# Side-chain replacements in a minibinder against a DUF5666 domain-containing protein

The target was a DUF5666 domain-containing protein from Chloroflexota.

Target sequence: MALILFQFAVLSCAKAMTDSDLGIDRGLVSEVSALSLTTVNWFEIEAEAGTVIRFRAEGSLGEFTPSHLRQHMITGEPVLVSFVIRKGEKIAIEVEDSSLP

Starting binder sequence: MSKEEREELKEKIIEIIIFSDFALLGTGASILAYLEKRILEPKKFESGKEQEEHYKEKMELLKEYKEAQKIIMKVTTIHVAINIIILILIALA

Backbone model:
């Protein structure tokens, strides 16, 4: 009996492991909200279809400070945003751009 | 086969089932972790052409990640179903 219950626990573990909502979006930064000089609260990109997508930041985004993201608004170079979906929100985990030398 | 030998065989089969559960979950987790690492790894590029190629590569990796999730779940479901059948047969023997 206990071993059969353990088999269902194994299945539950597999389901948790395979239910990740990982995603990637690309677009031009259209708006930035800052918590501090170094910490992004949320930002938006305008995707290729013209839709605006909002991301919340999960902690520090490393080199992508609010000013760095705002610089991308000015230059017009797209960013790549890697995210997870939690509670209906897109949480940015990584941002990438064309870095100038 | 004596009663003692039969009970030892049942215990060994149970040990194999438990080991295989952990092996399967570990393999699945390792595959997904590797793909996730590849997907999330940032790159610096000097042109829009390089960014486009990088974007396409990431989208392909994401497709592979989602497919791996489906395969892992299907294989695990089948594995568990077989294990439950084996456990019932052991209980009836």
């Amino acid at each position: 009996m206990a071993l059969i219950l353990f088999q269902f626990a194994v299945l539950s573990c597999a389901k948790a492991m395979t239910d990740s909502d990982l995603g990637i979006d690309r677009g031009l930064v259209s708006e930035v909200s800052a918590l501090s000089l170094t910490t992004v609260n949320w930002f938006e990109i305008e995707a290729e279809a013209g839709t605006v997508i909002r991301f919340r930041a999960e902690g520090s985004l490393g080199e992508f400070t609010p000013s760095h993201l705002r610089q991308h608004m000015i230059t017009g170079e797209p960013v790549l945003v890697s995210f997870v979906i939690r509670k209906g929100e897109k949480i940015a985990i990584e941002v990438e751009d064309s870095s100038l030398p | 086969m004596s009663k003692e030998e039969r009970e030892e065989l049942k215990e060994k089969i149970i040990e194999i089932i438990i080991f295989s559960d952990f092996a399967l979950l570990g393999t699945g987790a390792s595959i997904l972790a590797y793909l996730e690492k590849r997907i999330l790894e940032p790159k610096k590029f000097e042109s829009g052409k390089e960014q486009e190629e990088h974007y396409k590569e990431k989208m392909e990796l994401l497709k592979e990640y989602k497919e791996a999730q489906k395969i892992i779940m299907k294989v695990t479901t089948i594995h568990v179903a077989i294990n439950i059948i084996i456990l019932i047969l052991i209980a009836l023997a």

Nothing was measured in a lab: the structures and the outcomes alike were computed predictions.

## Where the binder meets the target's strands

Trial 1 made the binder replacements L32F and L62F, which were predicted to disfavor complex formation relative to the starting design, the initial reference. F32 kept the leucine's contact with target M17 and reached T18, while F62 still lay against target L22 and G23. However, binder I39 lost target I24, and binder K66 lost its hydrogen bond to the target's L22 backbone. The bulkier rings may have disturbed their neighbours.

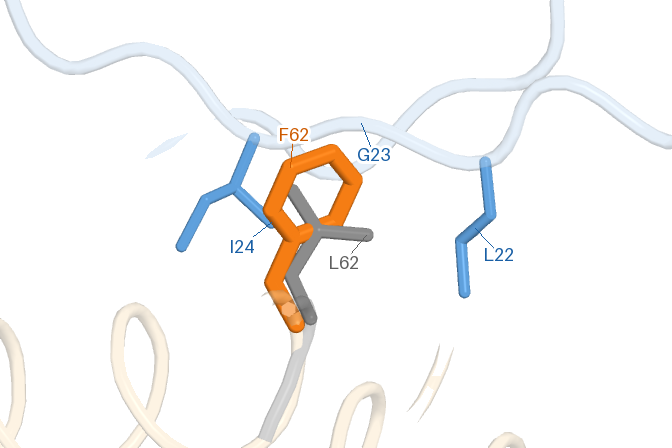
L62F beside target L22, G23 and I24, with the old side chain in gray, the new in orange and the target's residues in blue. Here and below, any dashes link polar atoms that lie close in one sampled model; only those that persist from model to model count as bonds in the text.

In trial 2, Y55Q, Q69F and I72H left predicted engagement comparable to the reference, which was retained. Binder Y55 had rested on target I24, R26 and L80; glutamine kept L80 and hydrogen-bonded to target E96 and the backbone of D97, S99 and L100. F69 gave up a hydrogen bond to the target's T18 backbone but reached M17, and H72 lost the isoleucine's contact with T18. Gains and losses may have cancelled.

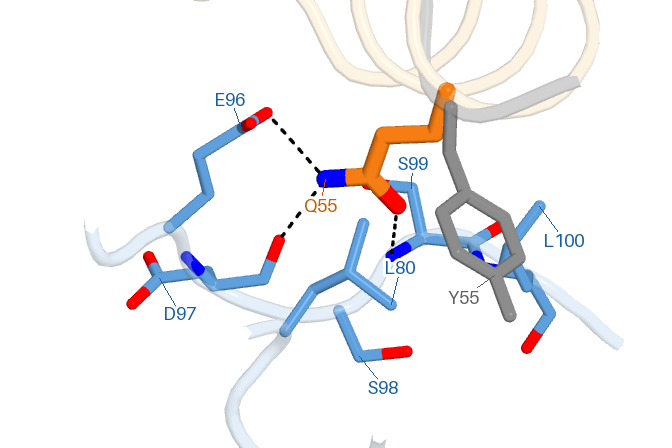
Y55Q with target L80, E96, D97, S98, S99 and L100, the old binder laid onto the new pose.

Trial 3 combined K43M, K44L and K58W, and modelled binding was impaired. Binder K58 had done two jobs, lying against target I24 and forming a salt bridge with E96. Tryptophan did neither, settling against target I93 and E94 in a shifted pose. Binder position 43 also lost its backbone hydrogen bond to target E96, while 44 had no lasting contact either way. Losing two links to E96 was a plausible cause.

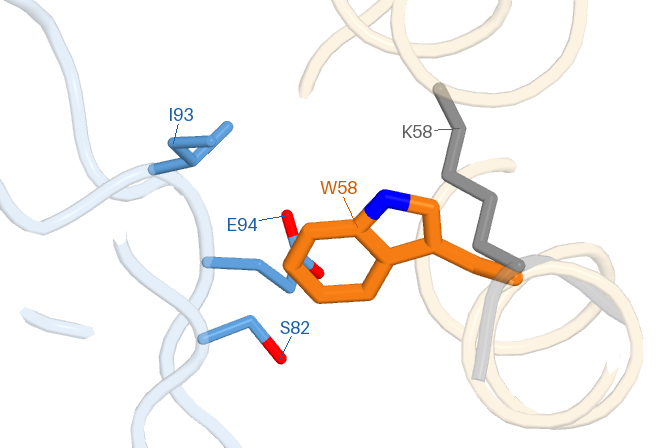
K58W with target S82, I93 and E94, the old binder laid onto the new pose.

The L32W and Y55R replacements of trial 4 seemed to hurt predicted binding. R55 still touched target R26 and L80, but put a positive charge beside that of R26, where repulsion would be expected. W32 traded the leucine's packing against target M17 for a hydrogen bond to its backbone and contact with T18. Either the charge or the large ring could have been responsible.

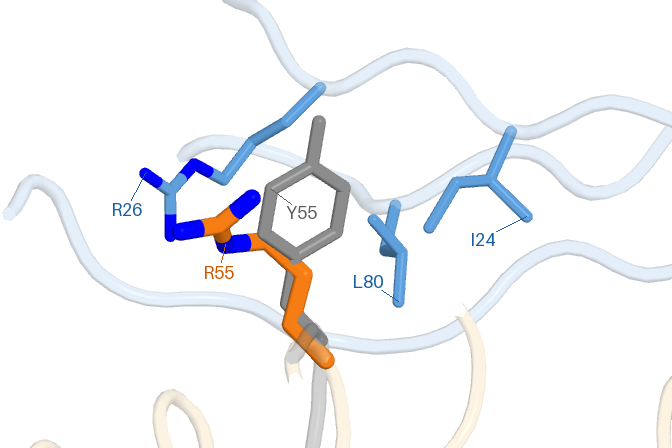
Y55R beside target I24, R26 and L80.

## Along the target's helix and beyond

For L25F, G28L and Y65V in trial 5, predicted binding was lower. Binder L25 had spanned target V10, C13 and A14, whereas phenylalanine met C13 and M17. L28 only grazed target M17, as the glycine had, and the shorter V65 kept little of the tyrosine's contact with target L22. All three new residues were hydrophobic, suggesting that shape and reach mattered as well as greasiness.

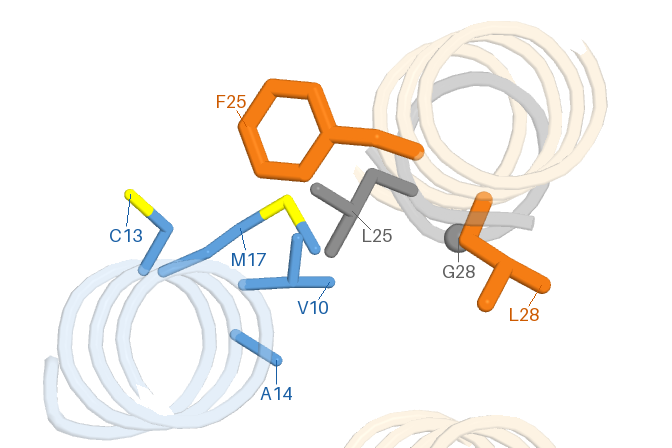
L25F and G28L beside target V10, C13, A14 and M17.

Relative to the reference, trial 6's D21R and F45Q were predicted to disfavor complex formation. Binder D21 had sat against target F6 and V10 and hydrogen-bonded to Q7. Arginine kept the packing without the bond, and binder L25 and V80 both lost target V10, so the longer side chain may have fitted poorly. Binder loop position 45 only skimmed the target before and after.

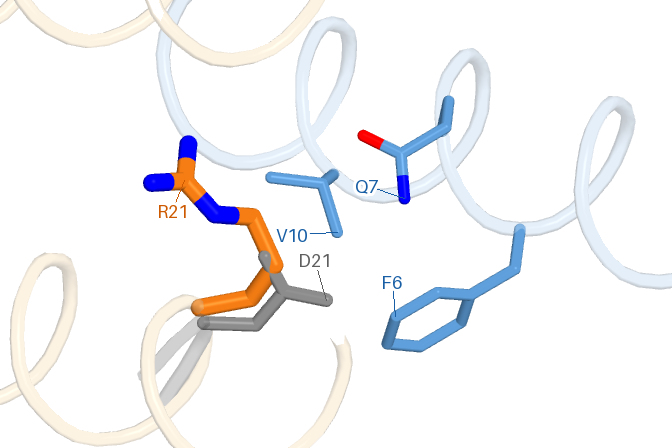
D21R beside target F6, Q7 and V10.

Trial 7 introduced L25K, Y55F and L87I, and computed engagement was comparable, so the reference stood. F55 kept the tyrosine's contacts with target I24, R26 and L80, suggesting that the hydroxyl was dispensable. I87 retained target L3 and I4 and added Q7. K25 kept only target C13; its long aliphatic stem may have partly substituted for leucine.

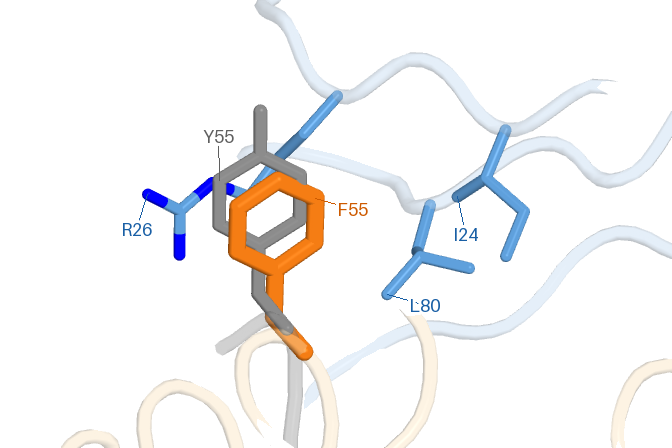
Y55F beside target I24, R26 and L80.

In trial 8, E36R and T76V improved modelled binding, and both were carried into a new reference. Valine resembles threonine in shape but has a methyl in place of the hydroxyl, which plausibly suited the nonpolar target A14 that both touched. Binder E36 had brushed target L22, and arginine extended that light contact to V84 and I93. Binder Y65 also gained a hydrogen bond to target S20. Neither replacement was tested alone, so the credit could not be divided.

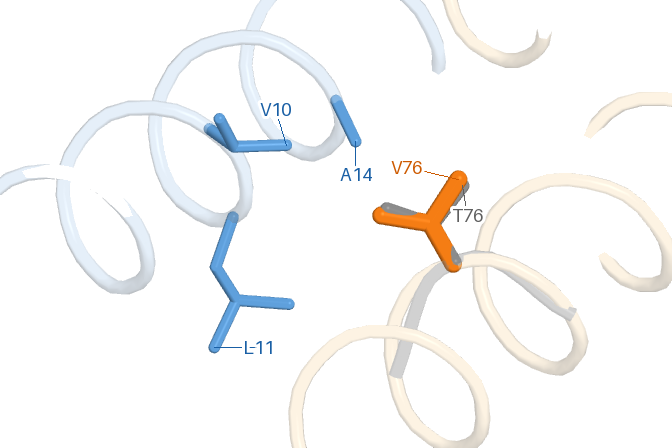
T76V beside target V10, L11 and A14.

Trial 9's G28R and L87Q appeared to hurt in the prediction. R28 lay against target M17 and hydrogen-bonded to T18, but binder L32 lost M17 and binder I72 lost T18, as though arginine had displaced them. Q87 stayed on target L3 and I4 and bonded to the I4 backbone, yet brought a polar amide to a greasy patch. New hydrogen bonds did not guarantee a better design.

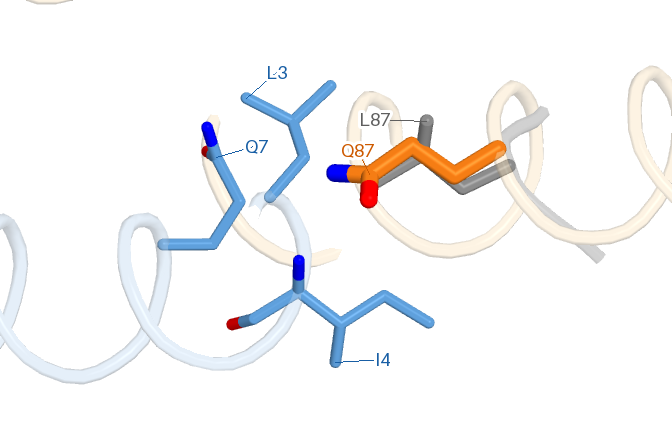
L87Q beside target L3, I4 and Q7.

## Polar contacts on the target's helix, strands and loops

For K58F and N83G in trial 10, predicted binding was far lower. F58 touched target S82 but surrendered the lysine's salt bridge to E96 and its packing against I24 and L80. Binder N83 had hydrogen-bonded to target Q7, whereas glycine made no lasting contact and may also have loosened the binder's second helix. Binder I39, L40 and P42 lost contacts too. Removing polar anchors from two separate regions could explain the size of the drop.

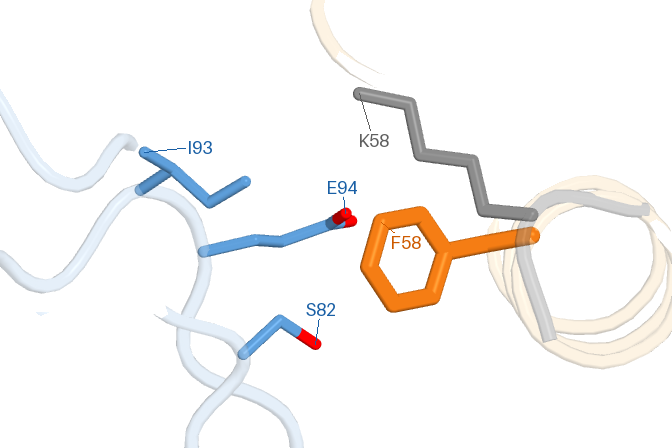
K58F with target S82, I93 and E94, the old binder laid onto the new pose.

Trial 11's K44F and V80T seemed to leave predicted complex formation unaffected, and were not kept. Binder loop residue K44 had formed a salt bridge with target E63 in the reference, and phenylalanine found no steady partner. At binder position 80, the similarly shaped threonine touched target V10 instead of Q7. The loop's salt bridge apparently contributed little.

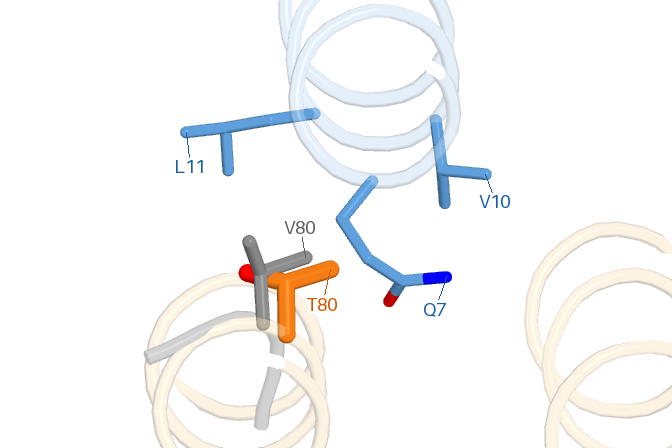
V80T beside target Q7, V10 and L11.

In trial 12, G28S, E46K and Q51K improved computed engagement, and all three entered the reference. Binder Q51 had touched target S98; lysine kept that contact, added S99 and formed a salt bridge with E77. K46 lost the glutamate's faint contact with target S99, though reversing the charge may have suited this acidic region. S28 still only grazed target M17. Nearby, binder A29 gained contact with M17, and the binder's G48 backbone bonded to target S99. The salt bridge was an attractive explanation, but no variant isolated it.

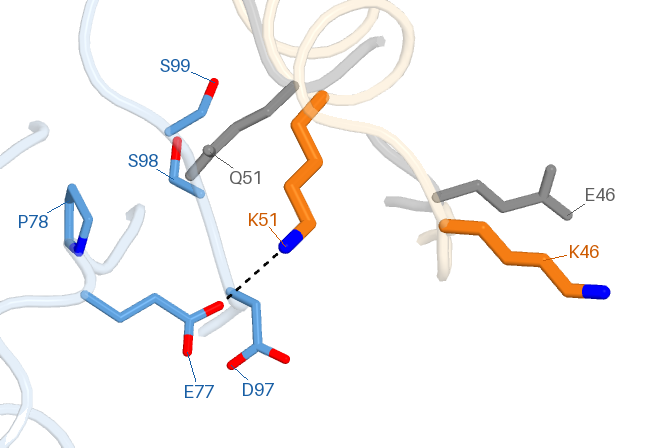
Q51K and E46K with target E77, P78, D97, S98 and S99.

## Hydrophobic contacts and the interface's periphery

Trial 13 paired I18Y with L62A, and modelled binding was impaired. Binder I18 had scarcely reached target L3, while tyrosine lay against both L3 and F6. A62, however, lost the leucine's contacts with target L22 and G23 and only brushed I24. The packing lost on the target's strand probably outweighed any gain on its helix.

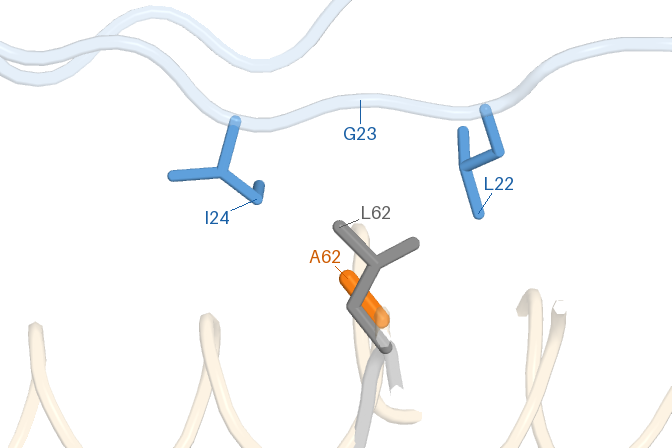
L62A beside target L22, G23 and I24.

The L25A and L32D replacements of trial 14 were predicted to hurt. A25 lost all the leucine's contacts with target V10, C13 and A14, presumably because it was too short. D32 remained against target M17, but set a carboxylate beside a nonpolar side chain, where shedding water is costly. Either could have weakened the fit along the target's helix.

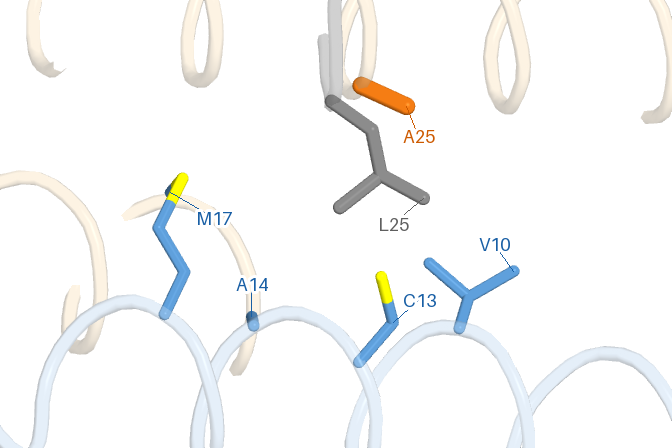
L25A beside target V10, C13, A14 and M17.

For F22Q and L25R in trial 15, predicted binding was steady, and the reference remained. Q22 lost the phenylalanine's contact with target F6, and R25 kept only target V10. Like lysine earlier, arginine offered a long, flexible stem. Binder position 25 may therefore have needed reach and flexibility more than strict hydrophobicity, since small alanine and rigid phenylalanine both appeared in poorer designs.

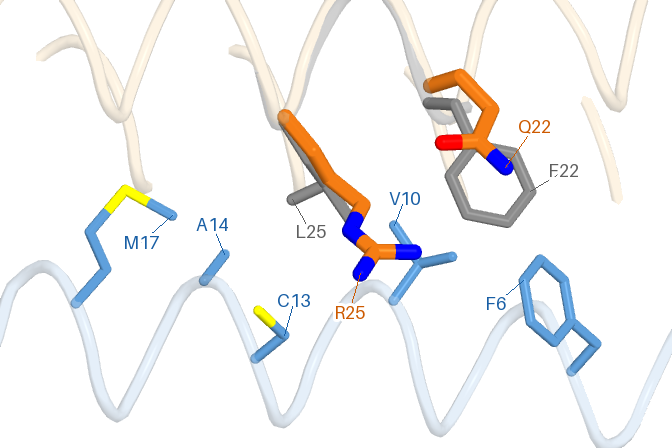
L25R and F22Q beside target F6, V10, C13, A14 and M17.

Relative to the reference, trial 16's I16K and F45L were predicted to favor complex formation, and both were carried forward. Neither position 16, in the binder's first helix, nor 45, in its loop, had a lasting target contact before or after. The contacts did not explain this gain.

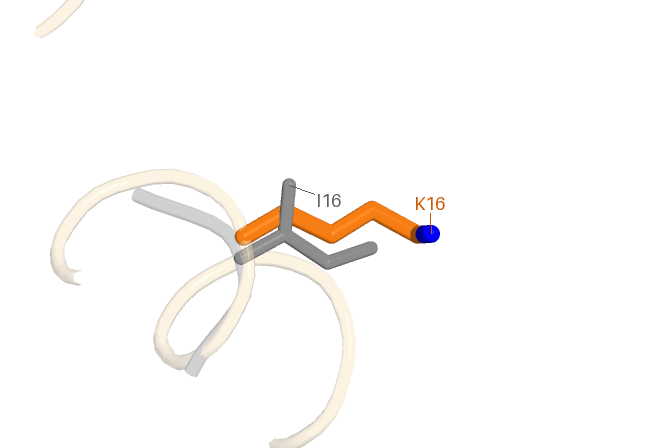
I16K, with no target residue close enough to be drawn.

In trial 17, L32I and L62I left computed engagement comparable to the reference and were not adopted. I32 touched target M17 more lightly than leucine had, while I62 moved from target L22 and G23 to G23 and I24. Preserving size and hydrophobicity seemed sufficient at these positions, where larger, smaller or charged residues had accompanied declines.

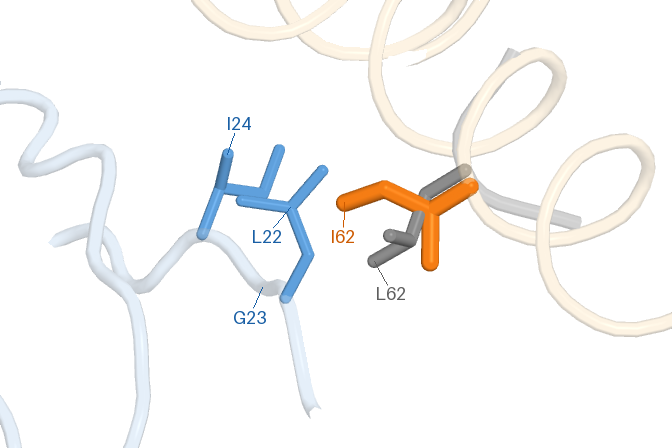
L62I beside target L22, G23 and I24.

## The interface as a whole

The best design came from trial 16 and was predicted to bind far better than the start. It carried I16K, G28S, E36R, F45L, E46K, Q51K and T76V.

Final binder sequence: MSKEEREELKEKIIEKIIFSDFALLGTSASILAYLRKRILEPKKLKSGKEKEEHYKEKMELLKEYKEAQKIIMKVVTIHVAINIIILILIALA

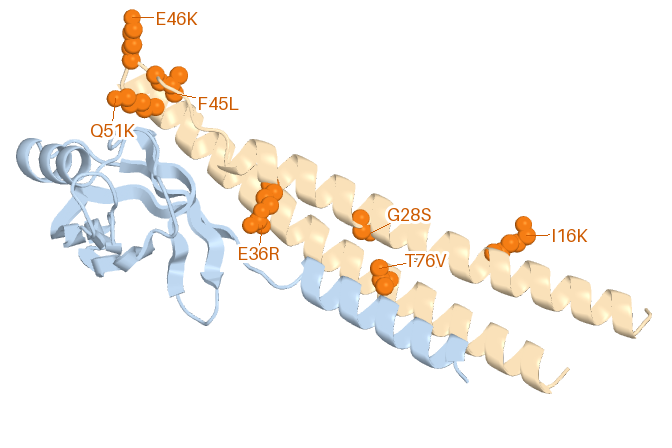
The whole final complex, with the target in pale blue, the binder in pale orange and the side chains that differ from the start as orange spheres.

Because replacements always came in groups, the preferences at single positions remained inferences. Along the target's helix, the predictions favored medium-sized aliphatic binder residues: leucine or isoleucine at 87 against target L3 and I4, valine at 76 against target A14, and leucine or isoleucine at 32 near target M17. They also favored a small residue at binder position 28, leucine or a long flexible side chain at 25, and keeping binder D21 and N83 as hydrogen-bond partners for target Q7.

Across the target's strands and loops, the predictions favored leucine or isoleucine at binder position 62, with lysines at 58 and 51 to pair with target E96 and E77, respectively. Binder position 55 accepted tyrosine, phenylalanine or glutamine. The binder choices they argued against were aromatic rings at 32, 58 and 62, alanine at 25 or 62, bulk at 28, a carboxylate at 32, arginine at 55 beside target R26, and above all losing the polar links to target Q7 and E96 together.